Side-chain substitutions in an antibody Fv against a RelE/ParE family toxin

The starting design was an antibody Fv of 236 residues, modelled against a type II toxin-antitoxin system toxin of the RelE/ParE family from Actinomycetes. All structures and outcomes described here came from calculation, and none from experiment.

Target sequence, possibly a single domain of the toxin: MRLVRRFHSEAELEFEAAVDWYDVQQPGLGDDFLQSVEEALEFVLEWPSIAPVVSGWDQEPEVRTQSVARFPYQVHFFLINHELIIVAIAHHRRRPNYWKGRV

Starting design: VH: QVHLVQSGAEVKEPGSSVTVSCKASGGIFKFSVISWVRQAPGQGLEWMGGIVLRYGTTTSAQRFQGRVTFTADESTTTVYMDLSSLRSDDTAVYYCARSRGLLLNYDDEHRFRKFQSWGQGTLVTVSS VL: EIVMTQSPATLSLSSGERATLSCRASRSIGNRLAWYQQKPGQAPRLLIYDAGILNTGFSARFAGSGSGTEFTLTISSLQSEDSAIYYCQQYFSDDPYTFGQGTKVEIK

Predicted complex (target, then binder):
């Protein structure tokens, strides 16, 4: 039984923008960020029920969150029909639940 | 930012082959897509093809198929372009250029690419 | 193959003037368009991507716009360092990826 990951289109755009932003800060940092996000995604694909539900989110579908190592980001996702949908690559300082319209 | 440093200028005879190297630094090699773009004297830019380093897969523009090969050496973080059966209209500056390979879904492999970093260029002159 | 057509071929303007460069695709490419700046003896530099996003390291004097088949690069107040050849490039289709023929911007 294998989950297939998919990005919401707005999550994809913000992820690419964040990677590009880190490239500007320091050579190679964008790739380091990409690696840390990929590792978070591999973990949640293997163990989707370990990640906690987003704090204060009491709506359907259940949205869970996983921290990105080394970087102030969270991956927010939900499960539907054997898919893991990434709704956000969210910087810690973004407004809570800014991504709610993507669910 | 990934930095790309290319091998030096070459002068070649018609019918011979050339190898241009492109060493990458400042990033994670497997997340690069390295394209090759050439520019004949006084002319515009022409994409030749490239290599997706995460999977080792290559693509060549139709007009170069059968003459161009792209390879990579992860241990030296270097990509190679081999162009064979050289003729005078292959005289050009050859650039390597990097795009980031955000391969987000298996079926989304065609999201190439703006060329974010460029090598300094390698002049290949094919004498007559 | 998607043909990218730029106009004008050469744009000669005085410092401080507004420059407008056009790029047309032979079919719709959505917003998958980049602009590159190339100065003599140098490699191209990525200036704008996704039609309108300014790459880091360039002045806000540069702006891109357009979608589908018609795209525009504007330089709001031309400076001497902007003298270069500008290329548009589509990355909608890799069969193959194609560039326009370039617009040379000159300062009188």
């Amino acid at each position: 039984m294998r989950l297939v990951r998919r990005f919401h289109s707005e999550a994809e755009l913000e992820f690419e923008a964040a990677v590009d932003w880190y490239d500007v800060q320091q050579p190679g940092l964008g790739d380091d960020f990409l690696q840390s996000v990929e590792e978070a995604l591999e973990f949640v694909l293997e163990w989707p029920s370990i990640a906690p539900v987003v704090s204060g989110w009491d709506q359907e579908p259940e949205v869970r969150t996983q921290s990105v190592a080394r970087f102030p980001y969270q991956v927010h996702f939900f499960l539907i029909n054997h898919e893991l949908i990434i709704v956000a690559i969210a910087h810690h300082r973004r407004r809570p639940n800014y991504w709610k319209g993507r669910v | 930012q990934v930095h790309l440093v290319q091998s030096g200028a070459e002068v070649k005879e018609p019918g011979s082959s050339v190898t241009v190297s492109c060493k990458a630094s400042g990033g994670i090699f497997k997340f690069s897509v390295i394209s090759w773009v050439r520019q004949a004297p006084g002319q515009g830019l022409e994409w030749m093809g490239g290599i997706v380093l995460r999977y080792g897969t290559t693509t060549s523009a139709q007009r170069f198929q059968g003459r161009v090969t792209f390879t990579a050496d992860e241990s030296t973080t270097t990509v190679y372009m081999d162009l064979s059966s050289l003729r005078s209209d292959d005289t050009a500056v050859y650039y390597c250029a990097r795009s980031r390979g955000l391969l987000l879904n298996y079926d989304d492999e065609h999201r190439f690419r703006k060329f974010q970093s460029w090598g300094q260029g390698t002049l290949v002159t094919v004498s007559s | 193959e998607i043909v990218m057509t730029q106009s004008p071929a050469t744009l000669s303007l005085s410092s401080g003037e507004r420059a407008t460069l056009s790029c047309r695709a032979s079919r719709s490419i959505g917003n998958r368009l980049a602009w590159y700046q190339q100065k003599p003896g140098q490699a191209p530099r990525l200036l704008i991507y996704d039609a309108g996003i300014l790459n880091t390291g360039f002045s806000a004097r540069f702006a891109g716009s357009g979608s589908g088949t018609e795209f525009t690069l504007t330089i709001s107040s031309l400076q001497s360092e902007d003298s270069a050849i500008y290329y548009c490039q589509q990355y909608f289709s890799d069969d193959p990826y194609t560039f326009g023929q370039g617009t040379k911007v000159e300062i009188k």

Numbering runs sequentially along each chain and follows no antibody scheme. Antibody residues are marked heavy or light, and unmarked residues belong to the target.

The Fv lay against a helical surface where acidic residues surrounded a hydrophobic patch. In CDR-H3, heavy Leu102 rested against Phe15, Glu16 and Leu34, and heavy Leu104 against Glu12 and the strand residue Phe7. Salt bridges joined heavy Arg98 to Asp31, heavy Arg100 to Asp23 and Asp31, heavy Arg111 to Glu12, and heavy Lys114 to Glu16. From CDR-H1, heavy Ile28 met Asp31, while heavy Phe31 covered Asp31, Leu34 and Gln35. Light Tyr49 hydrogen-bonded to Asp20, and light Thr56 touched Val24. Heavy Asp108 and light Asp50 sat near like charges, Glu12 and Glu16 respectively.

1. Heavy I28L/Y106F was predicted to be tolerated, with no clear gain over the starting design. Heavy Ile28 had leaned on Asp31 and made a backbone hydrogen bond to it, whereas leucine lay against Gln35. Heavy Phe31 also reached Glu38. Neither aromatic residue at heavy 106, in CDR-H3, engaged the target consistently. The variant appeared to trade comparable contacts and was not kept.

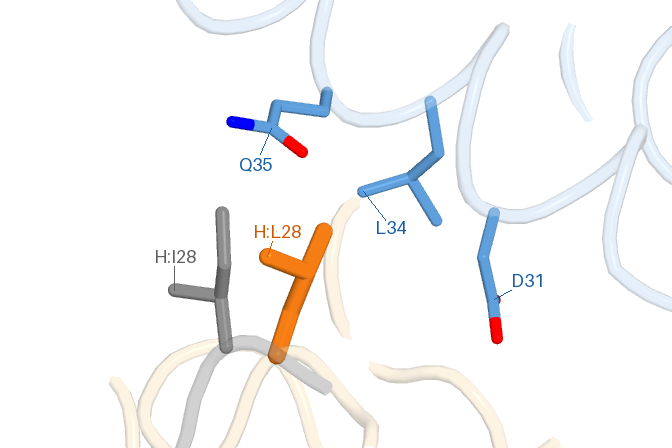
Heavy I28L near target Asp31, Leu34 and Gln35, with the old binder laid onto the new pose, the old side chain gray, the new one orange and target residues blue. These views use one predicted model apiece and draw its polar contacts as dashes; the text follows the consensus of the predictions, so the two can differ.

2. Heavy K30E/N105D was neither favored nor disfavored by the calculation. Heavy Lys30, in CDR-H1, had grazed Gln35, and glutamate there found no lasting partner. At heavy 105, in CDR-H3, aspartate brushed Arg5, Arg6 and Phe7 much as asparagine had. Light Tyr49 settled against Asp20. The starting design remained the running best.

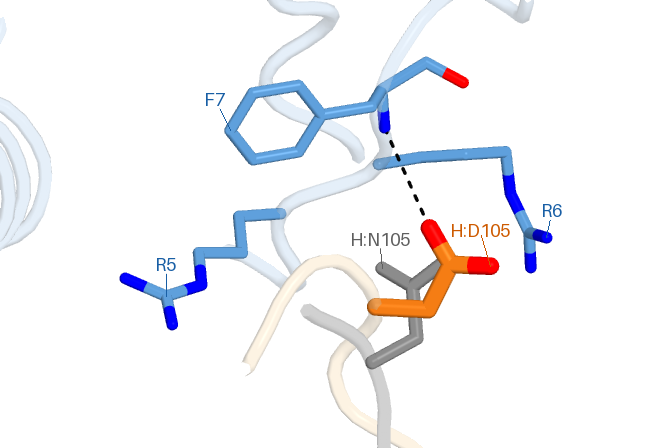
Heavy N105D beside target Arg5, Arg6 and Phe7.

3. Heavy I28F left the prediction essentially unchanged. The ring spanned Asp31 and Gln35, and heavy Phe31 again reached Glu38, but the backbone hydrogen bond to Asp31 disappeared. Extra hydrophobic bulk seemed to offer little against these polar residues, and isoleucine was retained.

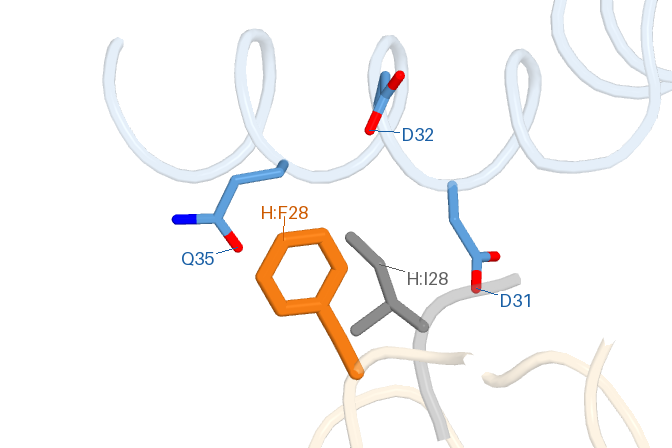
Heavy I28F beside target Asp31, Asp32 and Gln35.

4. Heavy N105D alone was strongly favored by the calculation and became the running best. Its own contacts stayed slight, shifting from Arg5, Arg6 and Phe7 to Val4 and Arg5. Elsewhere, heavy Lys30 formed a salt bridge with Glu38, and heavy Phe31 lay against the same residue. A negative charge plausibly suited the arginine-bearing strand, although such light contact hardly explained so large a gain. Comparison with variant 2 suggested that heavy K30E had cancelled the benefit, perhaps by placing an acid near Glu38.

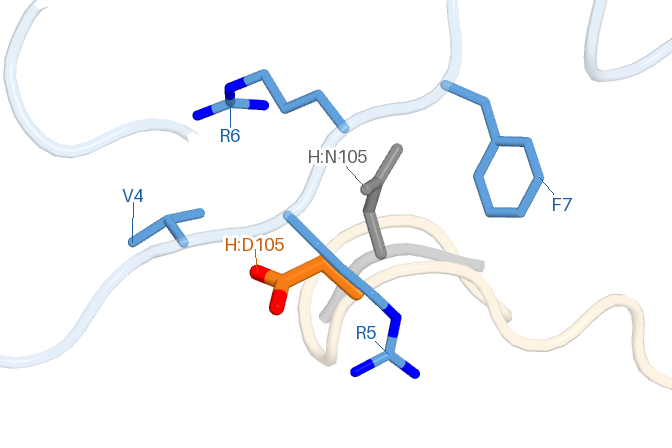
Heavy N105D beside the target strand from Val4 to Phe7.

5. Heavy Y106D/E109P was disfavored relative to the new running best. Unlike the tyrosine, heavy Asp106 lay along Val4 and Arg5, forming a salt bridge with Arg5 and hydrogen bonds to its backbone. Heavy Asp105 bonded to the Phe7 backbone, and heavy Asp107 paired with Arg6. Heavy 109, also in CDR-H3, stayed off the target as either residue. However, heavy Leu103 left Phe15 for Arg5, and the bridge from heavy Lys30 to Glu38 broke. These losses may have outweighed the new polar contacts.

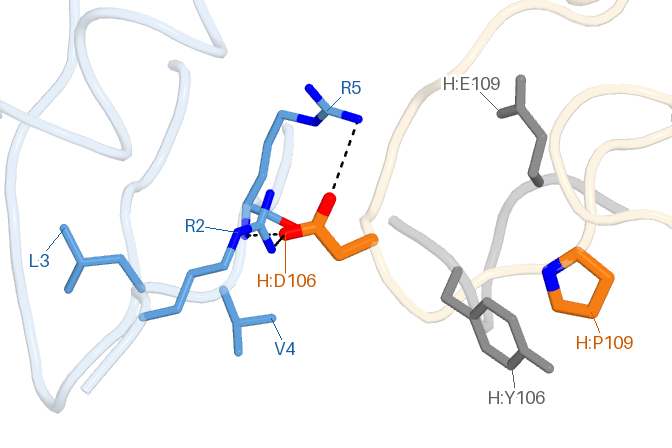
Heavy Y106D/E109P with target Arg2, Leu3, Val4 and Arg5.

6. Heavy L102M with light Y49I was predicted to be damaging. Methionine kept the leucine's contacts with Phe15 and Glu16 and added Val19. At light 49, a framework position, isoleucine skimmed Asp20 as tyrosine had. Heavy Asp105 gained a bond to the Phe7 backbone, but heavy Leu103 lost both Phe15 and its backbone hydrogen bond to Arg5. Disturbance of that neighbor was a possible cause, though it could not be assigned to either substitution.

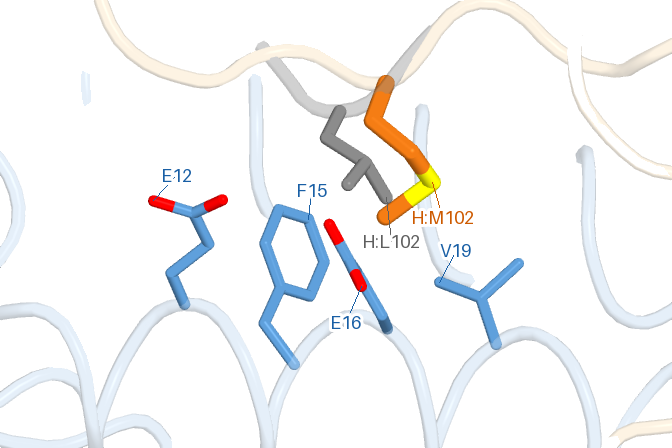
Heavy L102M among target Glu12, Phe15, Glu16 and Val19.

7. The calculation strongly disfavored heavy I28K/R100N/L103E/Q116L, which could not be placed reliably on the target. In the running best, heavy Arg100 had bridged Asp23 and Asp31 while lying across Val19 and Leu34. Heavy Leu103 had occupied a largely hydrophobic site formed by Phe15, Leu34, Val37, Glu38 and Leu41. Heavy Ile28 had met Asp31, and heavy Gln116 had only grazed Asp20. Removing the arginine and putting an acid into the hydrophobic site were both likely liabilities, but neither was tested alone.

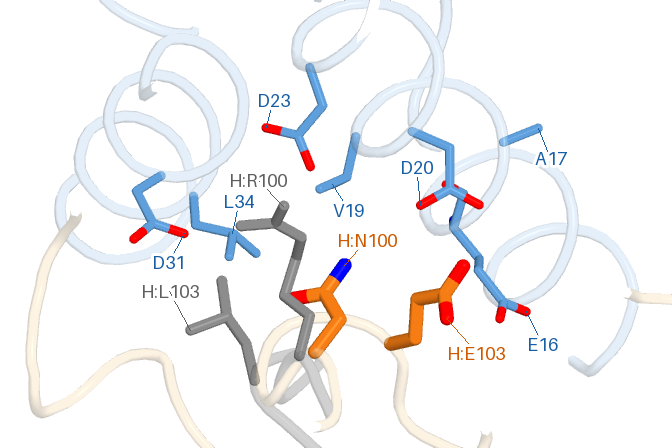
Heavy L103E and R100N laid onto the earlier design's pose, near target Val19, Asp20, Asp23, Asp31 and Leu34.

8. Heavy Y106D by itself was disfavored. The aspartate again gripped Val4 and Arg5 through a salt bridge, backbone hydrogen bonds and close packing. Further contacts appeared, including heavy Leu104 with Phe15 and heavy Ile28 with Gln35. Yet, as in variant 5, heavy Leu103 lost Phe15 and heavy Lys30 lost Glu38. In this loop, attachment to the strand seemed to come at the expense of the fit against the helices.

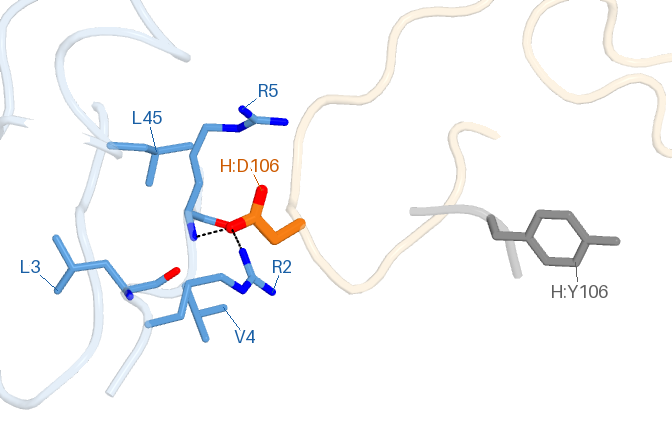
Heavy Y106D near target Arg2, Val4, Arg5 and Leu45, with the old binder laid onto the new pose.

9. Heavy F31L/R100E/L104I with light R32T was predicted to be severely damaging, and no dependable complex emerged. The variant removed the heavy Phe31 ring from Asp31, Leu34, Gln35 and Glu38, and reshaped heavy Leu104 beside Phe7 and Glu12. It also eliminated light Arg32, in CDR-L1, which had paired with Glu16. Glutamate at heavy 100 would be expected to repel Asp23 and Asp31, although the individual effects could not be separated.

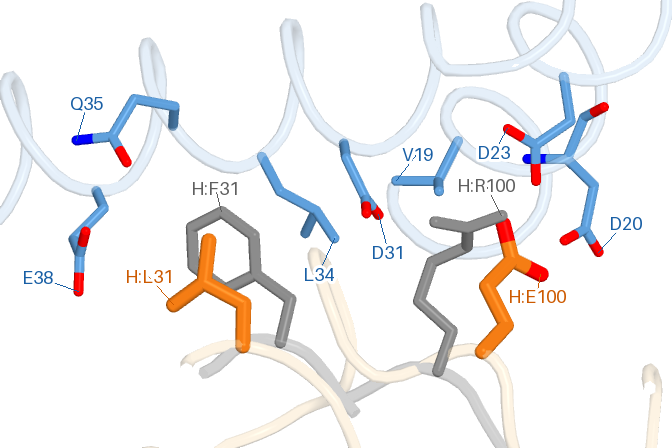
Heavy F31L and R100E laid onto the earlier design's pose, near target Asp23, Asp31, Leu34, Gln35 and Glu38.

10. Heavy L103P was predicted to be tolerated, but it did not displace the running best. Proline preserved the backbone hydrogen bond to Arg5 and the contacts with Phe15, Leu34 and Glu38, while giving up Val37 and Leu41. Its neighbors apparently compensated, as heavy Leu102 reached Leu34, heavy Leu104 reached Phe15, and heavy Asp105 bonded to the Phe7 backbone.

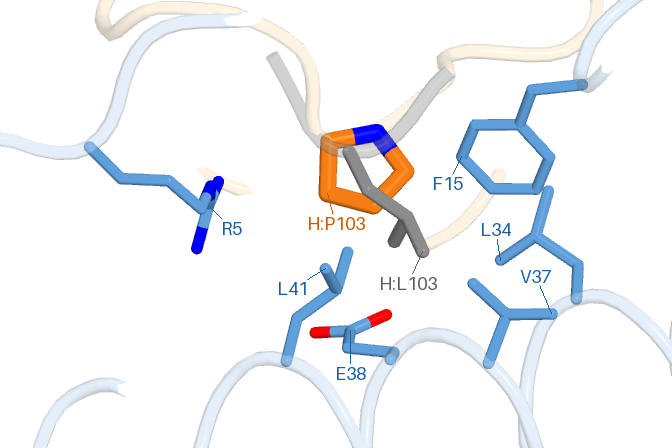
Heavy L103P with target Arg5, Phe15, Leu34, Val37, Glu38 and Leu41.

11. Heavy S32N, in CDR-H1, was disfavored by the calculation. Neither serine nor asparagine made a persistent contact with the target, so the contacts offered no explanation.

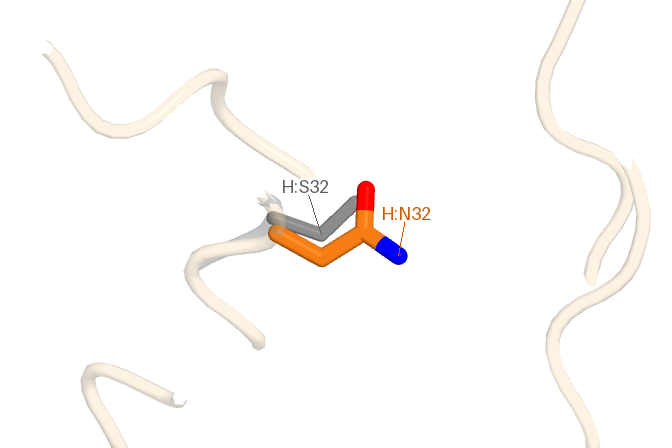
Heavy S32N, with no target residue close enough to be drawn.

12. Heavy R54V/D105N/F112K with light T56D was heavily disfavored. Heavy Arg54, in CDR-H2, had been close to the like-charged Arg5 but had also bridged Glu38, whereas valine engaged neither. The restored heavy Asn105 rested on Arg6, and light Asp56 lost the threonine's faint contact with Val24. Heavy Lys112 turned a marginal contact with Glu12 into a salt bridge, but heavy Arg111 lost that partner, heavy Asp108 approached it, and heavy Lys114 lost its bridge to Asp20. Poorer charge matching, including the reversal of variant 4, probably contributed.

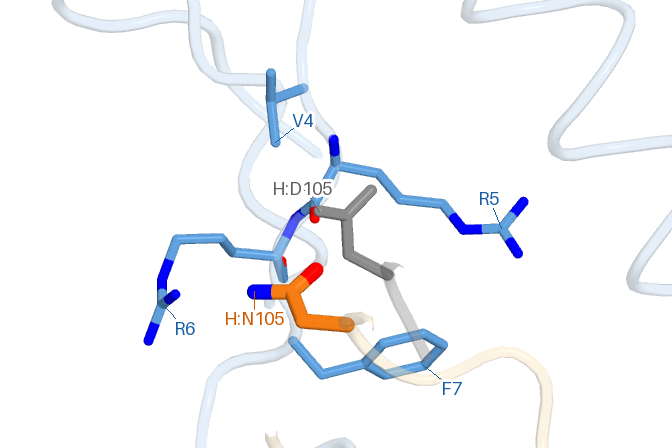
Heavy D105N beside target Val4, Arg5, Arg6 and Phe7.

13. For heavy L103M, the predicted effect was damaging. The backbone hydrogen bond to Arg5 survived, but methionine kept none of the leucine's packing against Phe15, Leu34, Val37, Glu38 and Leu41. Since proline had been tolerated, the site seemed to need a side chain that actually seated in it, and hydrophobicity alone was insufficient.

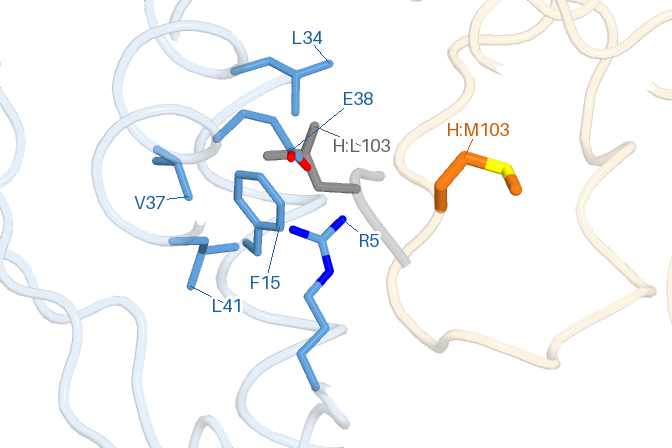
Heavy L103M with target Arg5, Phe15, Leu34, Val37, Glu38 and Leu41.

14. Heavy K30D/R98M/R111K with light T56F was predicted to be highly damaging. The three heavy positions lost their salt bridges to Glu38, Asp31 and Glu12 respectively, even though lysine conserved the charge at heavy 111. Heavy Phe31 also slipped off Asp31, and heavy Leu103 lost Arg5 and Phe15. Light Phe56, in CDR-L2, reached the loop residue Pro27, and heavy Arg54 paired with Glu42, but these gains apparently could not replace the lost contacts.

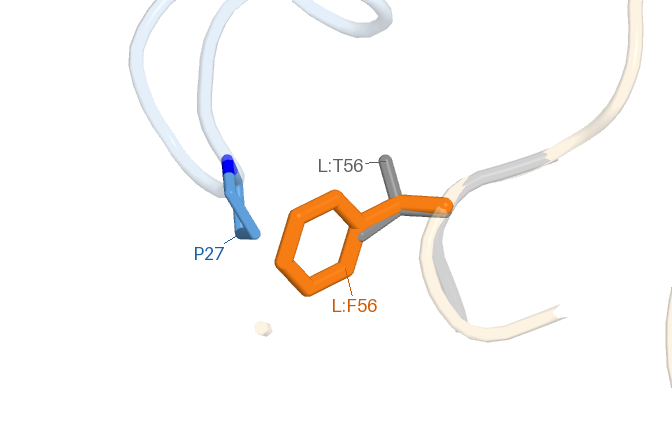
Light T56F beside target Pro27, with the old binder laid onto the new pose.

15. Heavy G27T/F31S/L102I/L103F was also strongly disfavored. Heavy Thr27 hydrogen-bonded to Asp31, which glycine had only brushed, and heavy Ile102 held Phe15 while exchanging Glu16 for Val19 and Leu34. However, heavy Ser31 scarcely reached the surface the ring had covered, and heavy Phe103, like methionine, kept only the backbone bond to Arg5. Heavy Lys30 and heavy Arg54 both lost Glu38. The combined loss of packing and charge pairing was the likely cause.

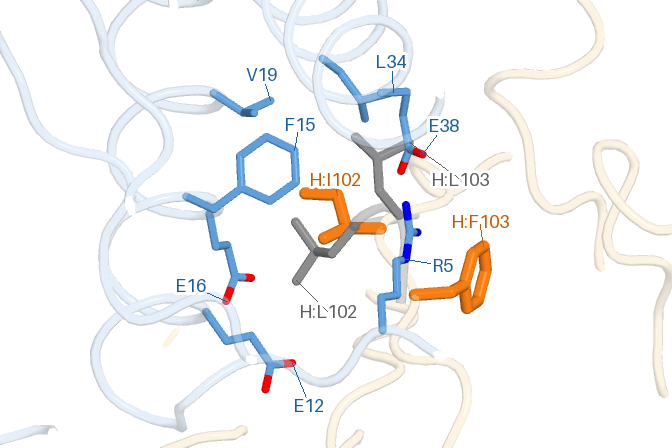
Heavy L103F and L102I near target Arg5, Phe15, Glu16, Val19, Leu34 and Glu38.

16. Heavy L103P/Y106D/E109P with light P96V was predicted to be advantageous and became the running best. Heavy Asp106 lay along Val4 and Arg5, bonded to the Arg5 backbone, and bridged both Arg2 and Arg5. Heavy Pro103 lacked the leucine's hydrogen bond and its reach to Val37 and Leu41, but held Phe15, Leu34 and Glu38. Its neighbors gained the same contacts as in variant 10, while heavy Phe31 left Glu38. Heavy 109 and light 96, in CDR-L3, stayed off the target. Proline at heavy 103 may have let the loop engage the strand without releasing Phe15, as leucine had failed to do in variants 5 and 8, although a contribution from light P96V could not be excluded.

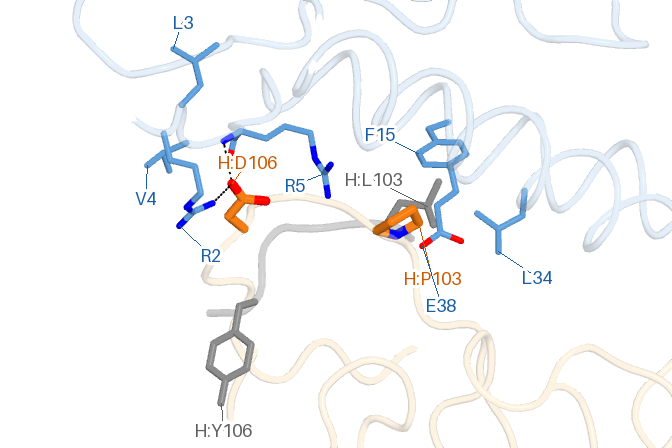
Heavy L103P and Y106D with target Arg2, Val4, Arg5, Phe15, Leu34 and Glu38.

17. Heavy L104I/D105K/D106S with light R32G was disfavored by a wide margin. Heavy Ile104 retained Phe7, Glu12 and Phe15 but lost the leucine's backbone bond to Arg5. Heavy Lys105 merely grazed Arg5, where aspartate had engaged Arg6 and the Phe7 backbone. Heavy Ser106 kept the bonds to the Arg5 backbone without the salt bridges, and light Gly32 could not pair with Glu16. Backbone bonding therefore seemed unable to make up for the lost charge complementarity.

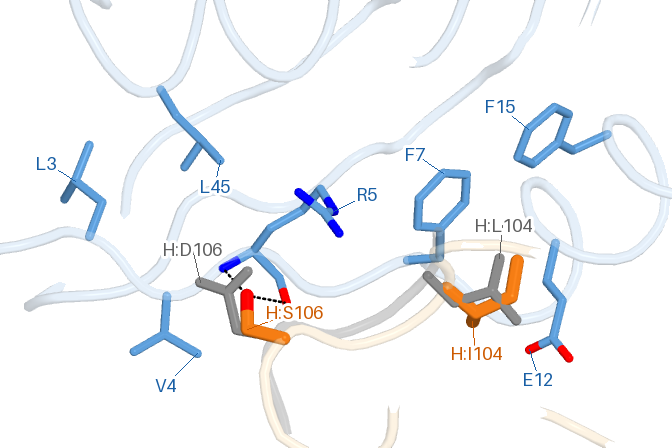
Heavy L104I and D106S near target Val4, Arg5, Phe7, Glu12 and Phe15.

18. The calculation favored heavy S32N/G101H, which became the running best. Heavy Asn32 remained off the target, and heavy His101, in CDR-H3, touched Leu34 as lightly as glycine had. The contacts did not account for the gain. Heavy S32N had been disfavored alone in an earlier background, so the histidine, the remodelled loop or their combination may have made the difference.

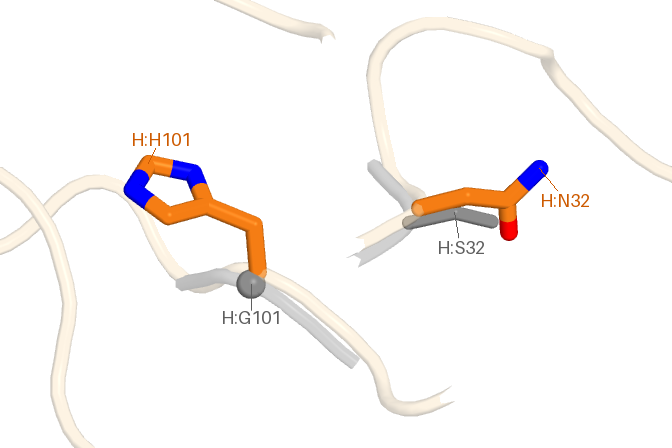
Heavy G101H and S32N, with no target residue close enough to be drawn.

Variant 18 was the best design overall. It carried heavy S32N/G101H/L103P/N105D/Y106D/E109P and light P96V, had a confidently modelled interface, and was strongly favored over the starting design.

Final design: VH: QVHLVQSGAEVKEPGSSVTVSCKASGGIFKFNVISWVRQAPGQGLEWMGGIVLRYGTTTSAQRFQGRVTFTADESTTTVYMDLSSLRSDDTAVYYCARSRHLPLDDDDPHRFRKFQSWGQGTLVTVSS VL: EIVMTQSPATLSLSSGERATLSCRASRSIGNRLAWYQQKPGQAPRLLIYDAGILNTGFSARFAGSGSGTEFTLTISSLQSEDSAIYYCQQYFSDDVYTFGQGTKVEIK

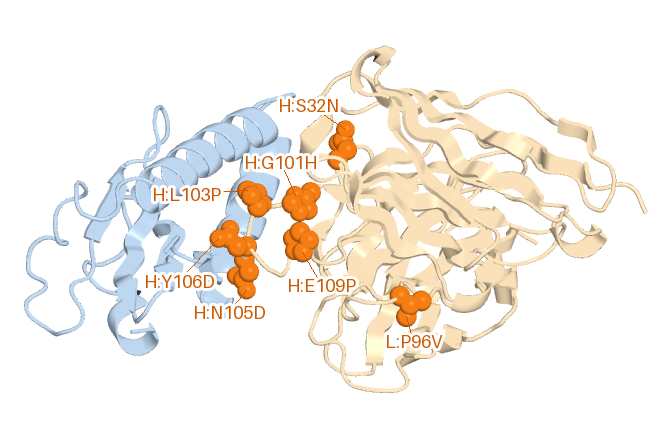
The whole final complex, with the target pale blue, the binder pale orange and side chains that differ from the start shown as orange spheres.

The predictions favored a binder that matched three features of this target at once. The hydrophobic patch of Phe7, Phe15 and Leu34 was best served by leucines at heavy 102 and 104 and leucine or proline at heavy 103, with heavy Phe31 alongside. The acidic helices called for basic partners: heavy Arg98 and Arg100 at Asp31 and Asp23, heavy Lys30 and Arg54 at Glu38, heavy Lys114 at Asp20, and heavy Arg111, heavy Arg113 and light Arg32 at Glu12 and Glu16. Support for these came from variants with several substitutions, so their individual worth remained uncertain. The basic strand around Arg5 and Arg6 suited the aspartates at heavy 105 to 107, with the clearest evidence at heavy 105. Heavy Asp106 was favored only in a combination that included heavy Pro103.

The predictions argued against methionine, and probably phenylalanine, at heavy 103, against removing or reversing the charges facing the helices or the strand, and against gaining strand contacts at the cost of the fit of heavy 103 to Phe15. Added bulk at heavy 28 brought no predicted benefit.